# Nanobody swaps against a Chloroflexota cyclic nucleotide-binding domain-containing protein

Target sequence: MIDSIFPLRESELFSGLSSGDLSSIANMCVDSRVGEGAMLFAQGHNAAWLYIVTDGLIALQTSMRAPHAGQPRSTTVALCGRGEIVGWSAMMEPFRYVLSASAWHDCRLIAIDASLLRRSLDSNPLIGFVVMQSLFQVMSRRAHQVTEALVKERQATAARMRTNTDW

Starting nanobody, numbered sequentially rather than by an antibody scheme: EVQLQASGGGLVQPGGSLRLSCAASGITIRGLYMSWYRQAPGKQREVVATITNNDSKYYQDSVEGRFTISRDMAKNTVYLQMNSLKPEDTAVYFCNAVSQSYGFDEYWGQGTQVTVSS

Computed backbone of the complex, before any changes:
């Protein structure tokens, strides 16, 4: 349980909900911390938690395949601060994180039990619709960020290959 | 070409003050995340302070209350006011900028040495 609904009201996911609805969501939340440089969750792992950043910055990262290397490399695609959501994968099958998250600064977060949240939204379709619309906006932004990172990586790779061409 | 020019380091007694400046060229600091990092001998580089695109400010616990990050849009410059300096603050300080307007771009300035010694 968390002490206040204000971080939920401030968040990009729940800002449109009544105080009563926010109090119900608060009952499925716990405070969480992650120290600078530490991983909050790893890409590909089971996604049981959805997070709201309440203080600090989270870096979202993905493994990208390097054209000449056998090992993937990690690329940062976004920084997320106060009020932003990380870990949307916990709300959608197959419930596995599609990005890694690590602390850019020491962070405080609200961790939301995603199975409880999904059940709560299923049992209240009007609130479920509002929250899922907000979640879709988050997912859309993440998709754009990953796409832009891929385009930049392809551009950087093409430039390196041109400078290494022999006759 | 984006460049970040850090300056203002020096030698100072414990309890003293310094102000670091990071002047940006080739990019406006409006809309950027701007950070100061430091690296002491034999240690990994660590973030000290960040000012976000909407003026939220974050500080490492060890400097909170003593350091203040700020920016001047007209001068395209970010500052770190460092008060009540301690020997543990001795490090090379680096300016960092992050843009998220298209993809993710990160820029680094060269370091400026801060030495706190009696």
């Amino acid at each position: 349980m968390i002490d206040s609904i204000f971080p939920l009201r401030e968040s990009e996911l729940f800002s449109g909900l009544s105080s009563g609805d926010l109090s119900s969501i608060a009952n499925m939340c716990v405070d969480s911390r992650v120290g600078e440089g530490a991983m909050l969750f790893a890409q590909g792992h089971n996604a049981a938690w959805l997070y709201i950043v309440t203080d600090g910055l989270i870096a979202l990262q993905t493994s990208m395949r390097a054209p000449h290397a056998g090992q993937p490399r990690s690329t940062t695609v976004a920084l997320c601060g106060r009020g932003e959501i990380v870990g949307w994968s916990a709300m959608m099958e197959p419930f596995r994180y599609v990005l890694s998250a690590s602390a850019w600064h020491d962070c405080r977060l609200i961790a939301i039990d995603a199975s409880l949240l999904r059940r709560s939204l299923d049992s209240n379709p009007l609130i479920g619709f509002v929250v899922m619309q907000s979640l879709f906006q988050v997912m859309s932004r993440r998709a754009h960020q990953v796409t832009e990172a891929l385009v930049k990586e392809r551009q950087a790779t093409a430039a390196r290959m041109r400078t290494n061409t022999d006759w | 070409e984006v460049q970040l020019q850090a300056s203002g380091g020096g030698l100072v007694q414990p309890g003293g003050s310094l102000r670091l400046s990071c002047a940006a060229s080739g990019i406006t600091i409006r809309g950027l995340y701007m950070s100061w990092y430091r690296q002491a001998p034999g240690k990994q580089r660590e973030v000290v302070a960040t000012i976000t695109n909407n003026d939220s400010k974050y500080y490492q616990d060890s400097v909170e209350g003593r350091f203040t990050i700020s920016r001047d849009m007209a001068k395209n410059t970010v500052y770190l006011q460092m008060n009540s300096l301690k020997p543990e603050d001795t490090a090379v300080y680096f300016c960092n900028a992050v843009s998220q307007s298209y993809g993710f771009d990160e820029y680094w300035g060269q370091g400026t040495q801060v030495t706190v010694s009696s």

All structures here were computed rather than measured, and every binding outcome is a prediction drawn from a modelled interface.

## Y33V/Y58F/Y102F/D105E

Y33V/Y58F/Y102F/D105E was predicted to come out far behind the parent sequence, here the starting nanobody. The candidate could not be placed reliably. In the parent, Tyr33 had rested on target Leu57 and Leu79, and Tyr58 on target Asp55, Gly56, Leu57 and His105, while Tyr102 and Asp105 engaged target Lys152. Valine's shorter reach may have uncovered the leucines, but no swap was isolated.

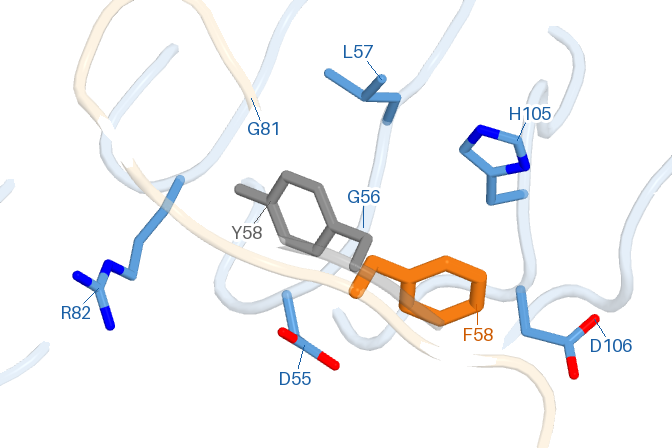
Y58F near target Asp55, Gly56, Leu57 and His105, with the old side chain gray, the new one orange and target residues blue. These views use one predicted model apiece and draw its polar contacts as dashes; the text goes by what most predictions agree on, which may be fewer bonds.

## N53D/S56D/Y59F/D105T

Introducing N53D/S56D/Y59F/D105T increased predicted affinity, and this candidate became the parent sequence. Binder Asp56 formed a salt bridge with target Arg82, where serine had made no lasting contact. Thr105 replaced a salt bridge to target Lys152 with a hydrogen bond, and binder Tyr102 lost its packing against target Glu148 and Lys152. Binder position 53 stayed clear of the target and 59 remained marginal. The new charge pair plausibly helped, though it was not tested alone.

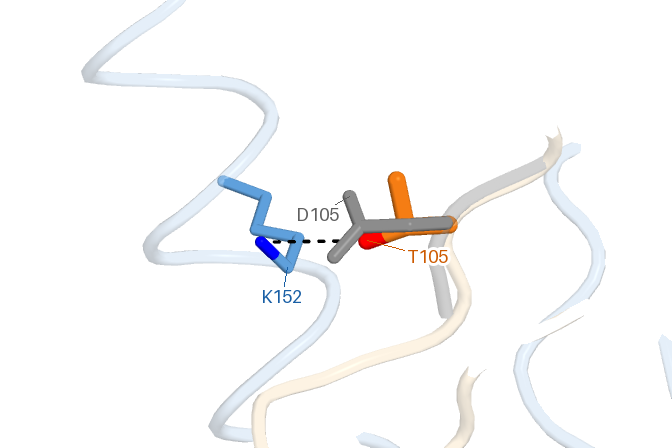
D105T beside target Lys152.

## Y58D/V98L

In the Y58D/V98L variant, predicted recognition was much poorer than in the parent sequence, and no dependable pose emerged. Binder Tyr58 had covered the target's Asp55–Leu57 stretch and His105 and hydrogen-bonded to the Arg82 backbone, whereas Val98 only grazed target Leu79 and Trp104. Aspartate would remove the ring and bring negative charge near target Asp55, both possible costs.

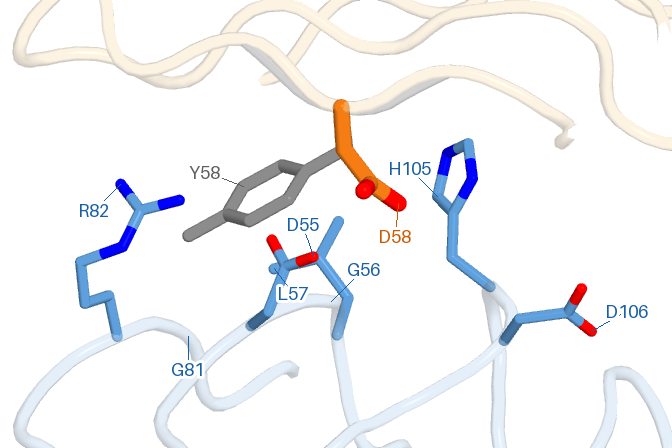
Y58D laid onto the earlier design's pose, near target Asp55, Leu57, Arg82 and His105.

## Y102F/T105S

With Y102F/T105S applied, binding was expected to stay about flat, so the parent sequence was kept. Ser105 preserved threonine's hydrogen bond to target Lys152. Phe102 bonded to that lysine through its backbone, where tyrosine had made only glancing contact. Neither the tyrosine hydroxyl nor the threonine methyl appeared essential.

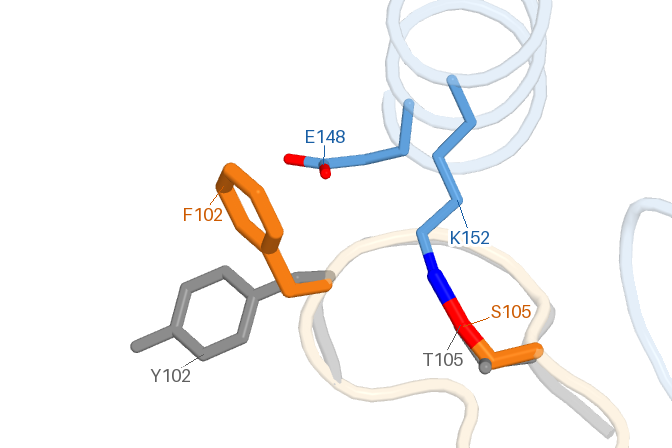
Y102F/T105S beside target Glu148 and Lys152.

## R30S/F104Y

R30S/F104Y was predicted to finish ahead of the parent sequence and replaced it. Binder position 30 made no stable contact either way. Tyr104 kept phenylalanine's packing along the target's Thr76–Leu79 strand, gave up contact with target Trp104 and, like binder Gly103, gained a backbone hydrogen bond to target Lys152.

Binder Tyr37 and Val47 now packed against target Trp104, although Tyr37 lost its hydrogen bond there and binder Tyr58 lost its bond to target Arg82. The CDR3 loop may have settled more favorably, but the two swaps could not be separated.

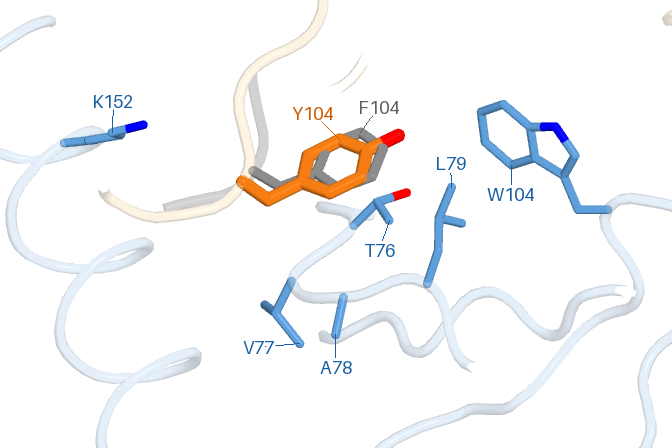
F104Y with target Thr76–Leu79, Trp104 and Lys152.

## Y33M/F59A/G103R/Y104N

Introducing Y33M/F59A/G103R/Y104N sharply decreased predicted affinity and left the pose uncertain. The candidate gave up the Tyr33 ring on the target's leucines and the Tyr104 ring on its strand, which small, polar asparagine would probably cover poorly. It also put a long cation at binder position 103, near target Lys152.

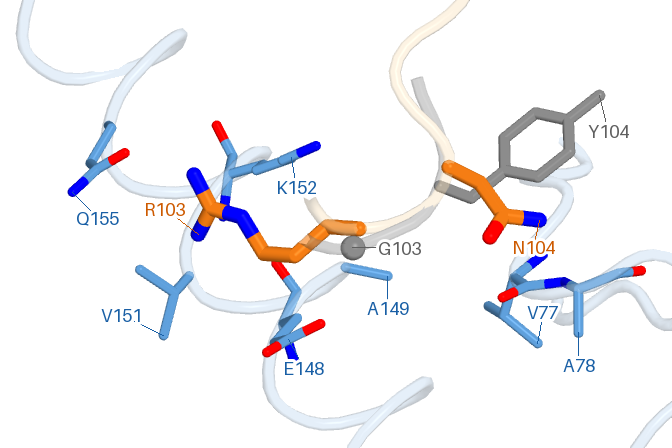
Y104N/G103R laid onto the earlier design's pose, near target Val77, Ala78, Glu148 and Lys152.

## T52Y/Y104V

In the T52Y/Y104V variant, modelled recognition fell far below that of the parent sequence, with no trustworthy placement. Binder Thr52 had only brushed target Leu57, and tyrosine may have been too bulky there. Val104 remained hydrophobic but probably lacked the reach to span target Thr76–Leu79.

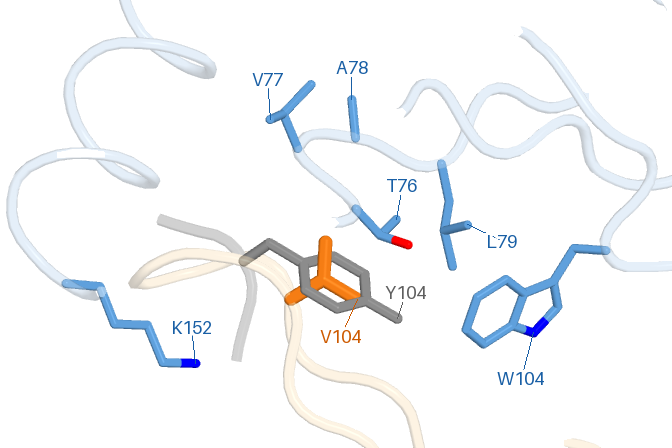
Y104V with target Thr76–Leu79, Trp104 and Lys152.

## Y58L/N96V/Y102H/T105D

With Y58L/N96V/Y102H/T105D applied, binding was predicted to drop steeply. Leu58 kept contact with target Gly56, Leu57 and His105 but not Asp55. His102 lost the backbone bond to target Lys152, the restored Asp105 did not recover its original salt bridge, and Val96 lost a faint contact with target Trp104. Binder Tyr37 and Val47 also stopped packing on that tryptophan, and Thr50 on target Leu57, suggesting a general loosening.

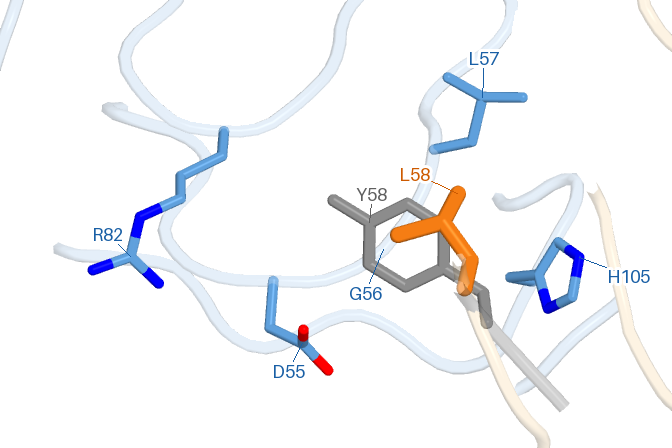
Y58L near target Asp55, Gly56, Leu57 and His105.

## T50D/T52R/Y102N/E106K

T50D/T52R/Y102N/E106K was expected to trail the parent sequence by a wide margin, and its pose was unresolved. Binder Thr50 had packed against target Leu57 and His105 while hydrogen-bonding to the histidine. Burying aspartate there could be costly, as could placing Arg52 near target Arg82, but neither was tested alone.

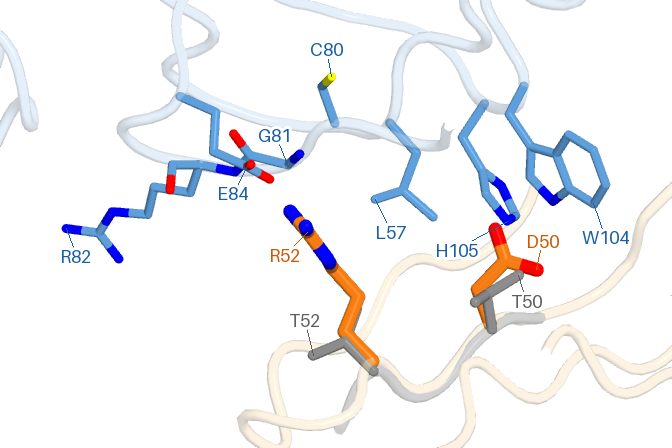
T50D/T52R laid onto the earlier design's pose, near target Leu57, Arg82 and His105.

## N96G/G103E/T105I/E106R

Introducing N96G/G103E/T105I/E106R greatly reduced predicted affinity, and no convincing complex formed in the model. Binder Gly103 had made backbone hydrogen bonds to target Glu148 and Lys152, so glutamate there risked repulsion from Glu148. Isoleucine lacked the hydroxyl that suited Thr105 to bonding with that lysine. Binder positions 96 and 106 had been peripheral.

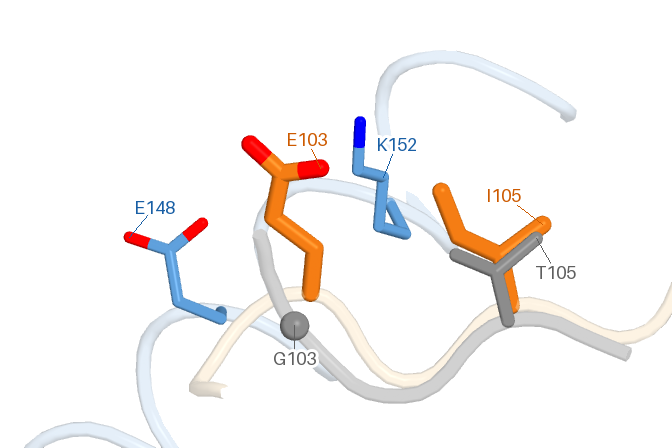
G103E/T105I beside target Glu148 and Lys152.

## F59A/G103R

In the F59A/G103R variant, computed recognition was far weaker than in the parent sequence, without a reliable pose. These swaps were therefore damaging even with binder Tyr33 and Tyr104 intact. Arg103 might have crowded the target helix or repelled its Lys152. Binder Phe59 only skimmed target His105, but it may have supported the nanobody's fold.

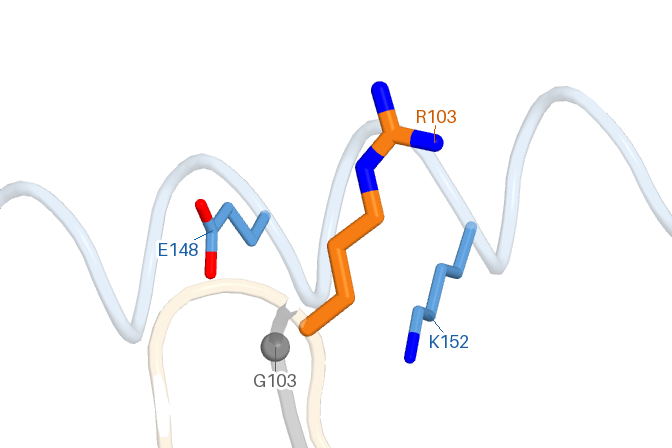
G103R laid onto the earlier design's pose, beside target Glu148 and Lys152.

## Y33W/Y102H/Y104I/T105Q

With Y33W/Y102H/Y104I/T105Q applied, binding was expected to fall heavily, and the model found no settled position. Trp33 enlarged the ring that had met target Leu57 and Leu79, Ile104 removed the ring along the target strand, and the other swaps altered partners of target Lys152. Hydrophobic character at binder positions 33 and 104 was apparently not enough in this combination.

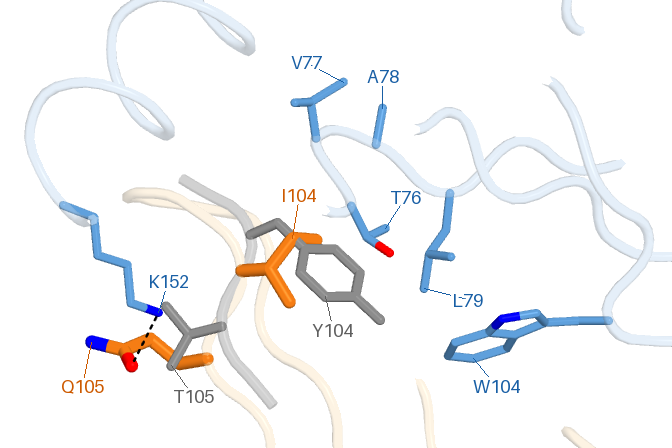
Y104I/T105Q with target Thr76–Leu79, Trp104 and Lys152.

## Y33F/F59Y/Y104K/E106D

Y33F/F59Y/Y104K/E106D was predicted to land far behind the parent sequence and could not be positioned with confidence. Three swaps were conservative, leaving Y104K the likeliest cause, though an unproven one. It put a flexible cation where a ring had met the target's largely nonpolar strand, close to target Lys152.

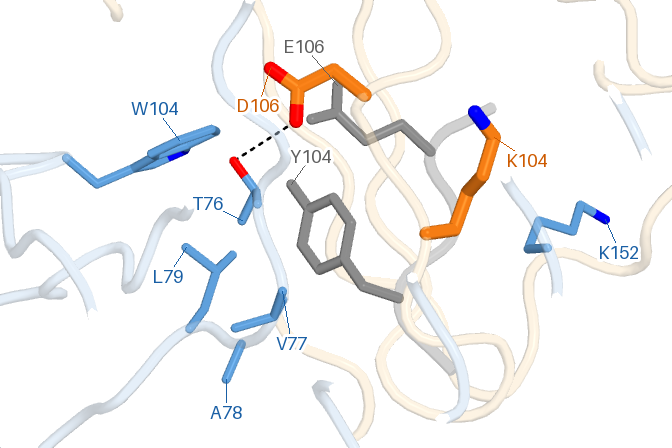
Y104K/E106D with target Thr76–Leu79, Trp104 and Lys152.

## G103A

Introducing G103A left predicted affinity essentially unchanged, and the parent sequence stayed. Alanine packed against target Glu148 in place of glycine's backbone bonds to Glu148 and Lys152, while binder Tyr104 lost contact with target Leu79. Glycine was thus not strictly required, and the new packing may have offset the losses.

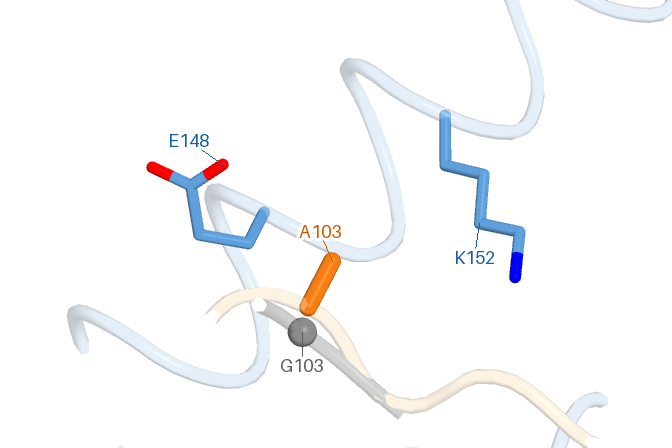
G103A beside target Glu148 and Lys152.

## Y33R/S35E/V98I/G103D

In the Y33R/S35E/V98I/G103D variant, predicted recognition was far worse than in the parent sequence, and no credible pose remained. Arg33 and Glu35 brought charges toward the hydrophobic patch of target Leu57, Leu79 and Trp104, and Ile98 added bulk there. Asp103 risked repelling target Glu148. Any of these could have contributed.

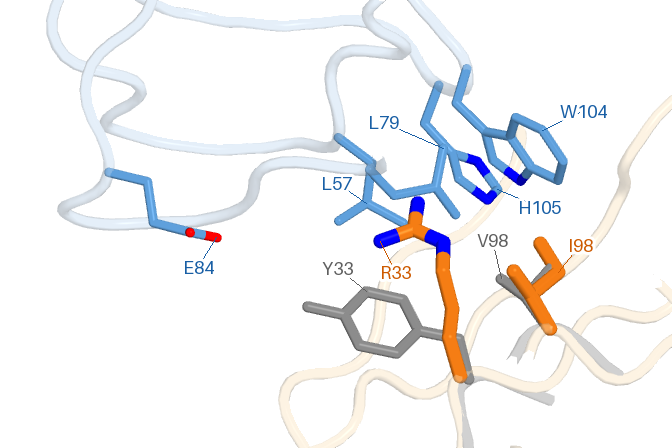
Y33R/V98I laid onto the earlier design's pose, near target Leu57, Leu79 and Trp104.

## G103F/T105K

With G103F/T105K applied, binding was predicted to go down. Phe103 packed against target His144 and Glu148 but lacked glycine's backbone bonds. Lys105 only grazed target Lys152, losing threonine's hydrogen bond, perhaps through like-charge repulsion. Binder Val47 also lost contact with target Glu36, and binder Tyr104 with target Leu79.

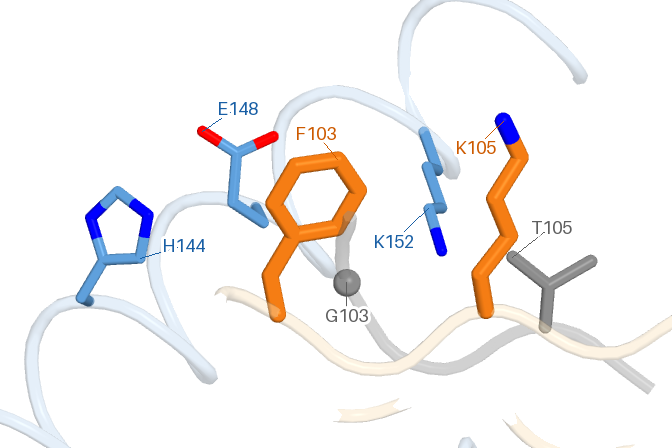
G103F/T105K beside target His144, Glu148 and Lys152.

## S35L

S35L was predicted to come out far ahead of the parent sequence and took its place. Serine had only just reached target Trp104, whereas leucine packed against target Leu79, probably filling an underused hydrophobic space.

Binder Tyr37 exchanged packing on target Trp104 for a hydrogen bond, and Val47 lost contact with target Glu36. Binder Tyr58 stopped packing on target Leu57 but gained hydrogen bonds to Asp55 and the Gly56 backbone. The gain belonged to this one swap, though these rearrangements may have carried part of it.

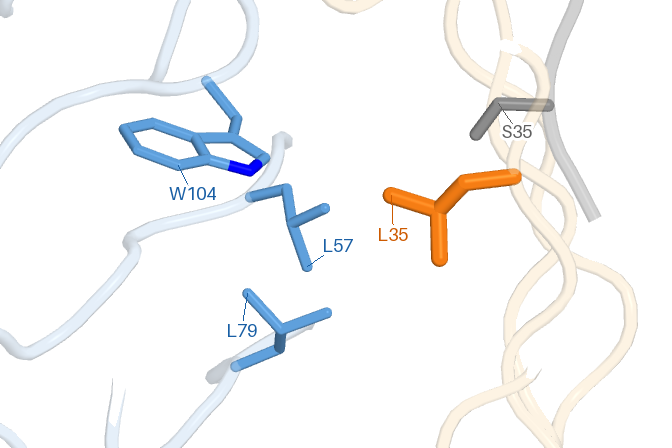
S35L among target Leu57, Leu79 and Trp104.

## F59Y/Y104F

Introducing F59Y/Y104F, which restored two starting residues, greatly decreased predicted affinity. Binder position 59 stayed marginal. Phe104 still lay along the target strand, but touched Leu79 instead of Gln145, and its backbone bond moved from target Glu148 to Lys152.

Binder Leu35 shifted from target Leu79 to Trp104, and the hydrogen bonds from binder Tyr37 to target Trp104 and from binder Tyr58 to target Asp55 disappeared. Tyrosine at binder position 104 may have helped maintain the better arrangement, although F59Y could also have mattered.

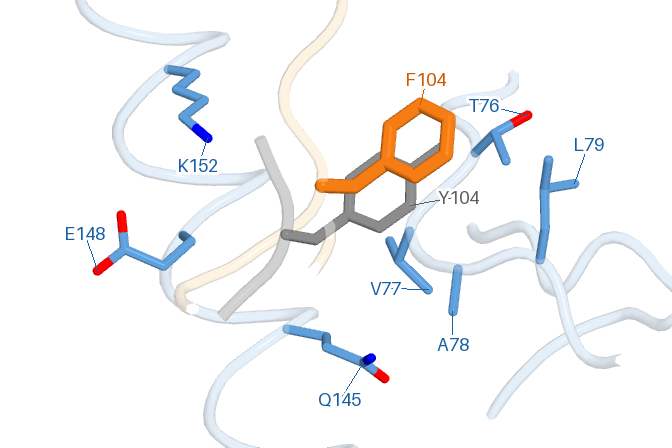
Y104F with target Thr76–Leu79, Gln145, Glu148 and Lys152.

## What the predictions favor

The best design carried R30S/S35L/N53D/S56D/Y59F/F104Y/D105T and was predicted to bind far better than the starting nanobody, with a confidently modelled interface.

Its sequence: EVQLQASGGGLVQPGGSLRLSCAASGITISGLYMLWYRQAPGKQREVVATITDNDDKYFQDSVEGRFTISRDMAKNTVYLQMNSLKPEDTAVYFCNAVSQSYGYTEYWGQGTQVTVSS

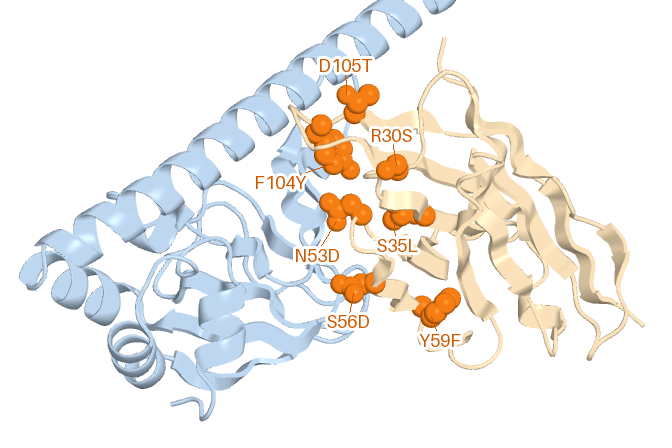
The whole final complex, with the target pale blue, the binder pale orange and side chains that differ from the start shown as orange spheres.

The predictions favored hydrophobic cover over target Leu57 and Leu79, supplied by binder Tyr33, Leu35, Thr50 and Val98. Leucine at 35 was the only gain traced to a single swap. Around that core, they favored side chains that could both pack and hydrogen-bond: binder Tyr33 reached target Glu84, Thr50 met His105, and Tyr58 met Asp55 and Gly56. Binder Tyr37 and Gln100 bonded to target Trp104 and the Leu79 backbone, respectively, and an acid at binder position 56 suited target Arg82.

In CDR3, they favored tyrosine at 104 along target Thr76–Ala78, glycine or alanine at 103, and threonine or serine at 105, with the alternatives tested only before S35L. In the best design these positions hydrogen-bonded to target Gln145 and Glu148 rather than Lys152.

The predictions disfavored candidates that replaced binder Tyr33, Tyr58 or Tyr104, put charged or bulky residues at 103, or brought charge into the hydrophobic core. All of those candidates carried several swaps, so these cautions were less certain for any one position.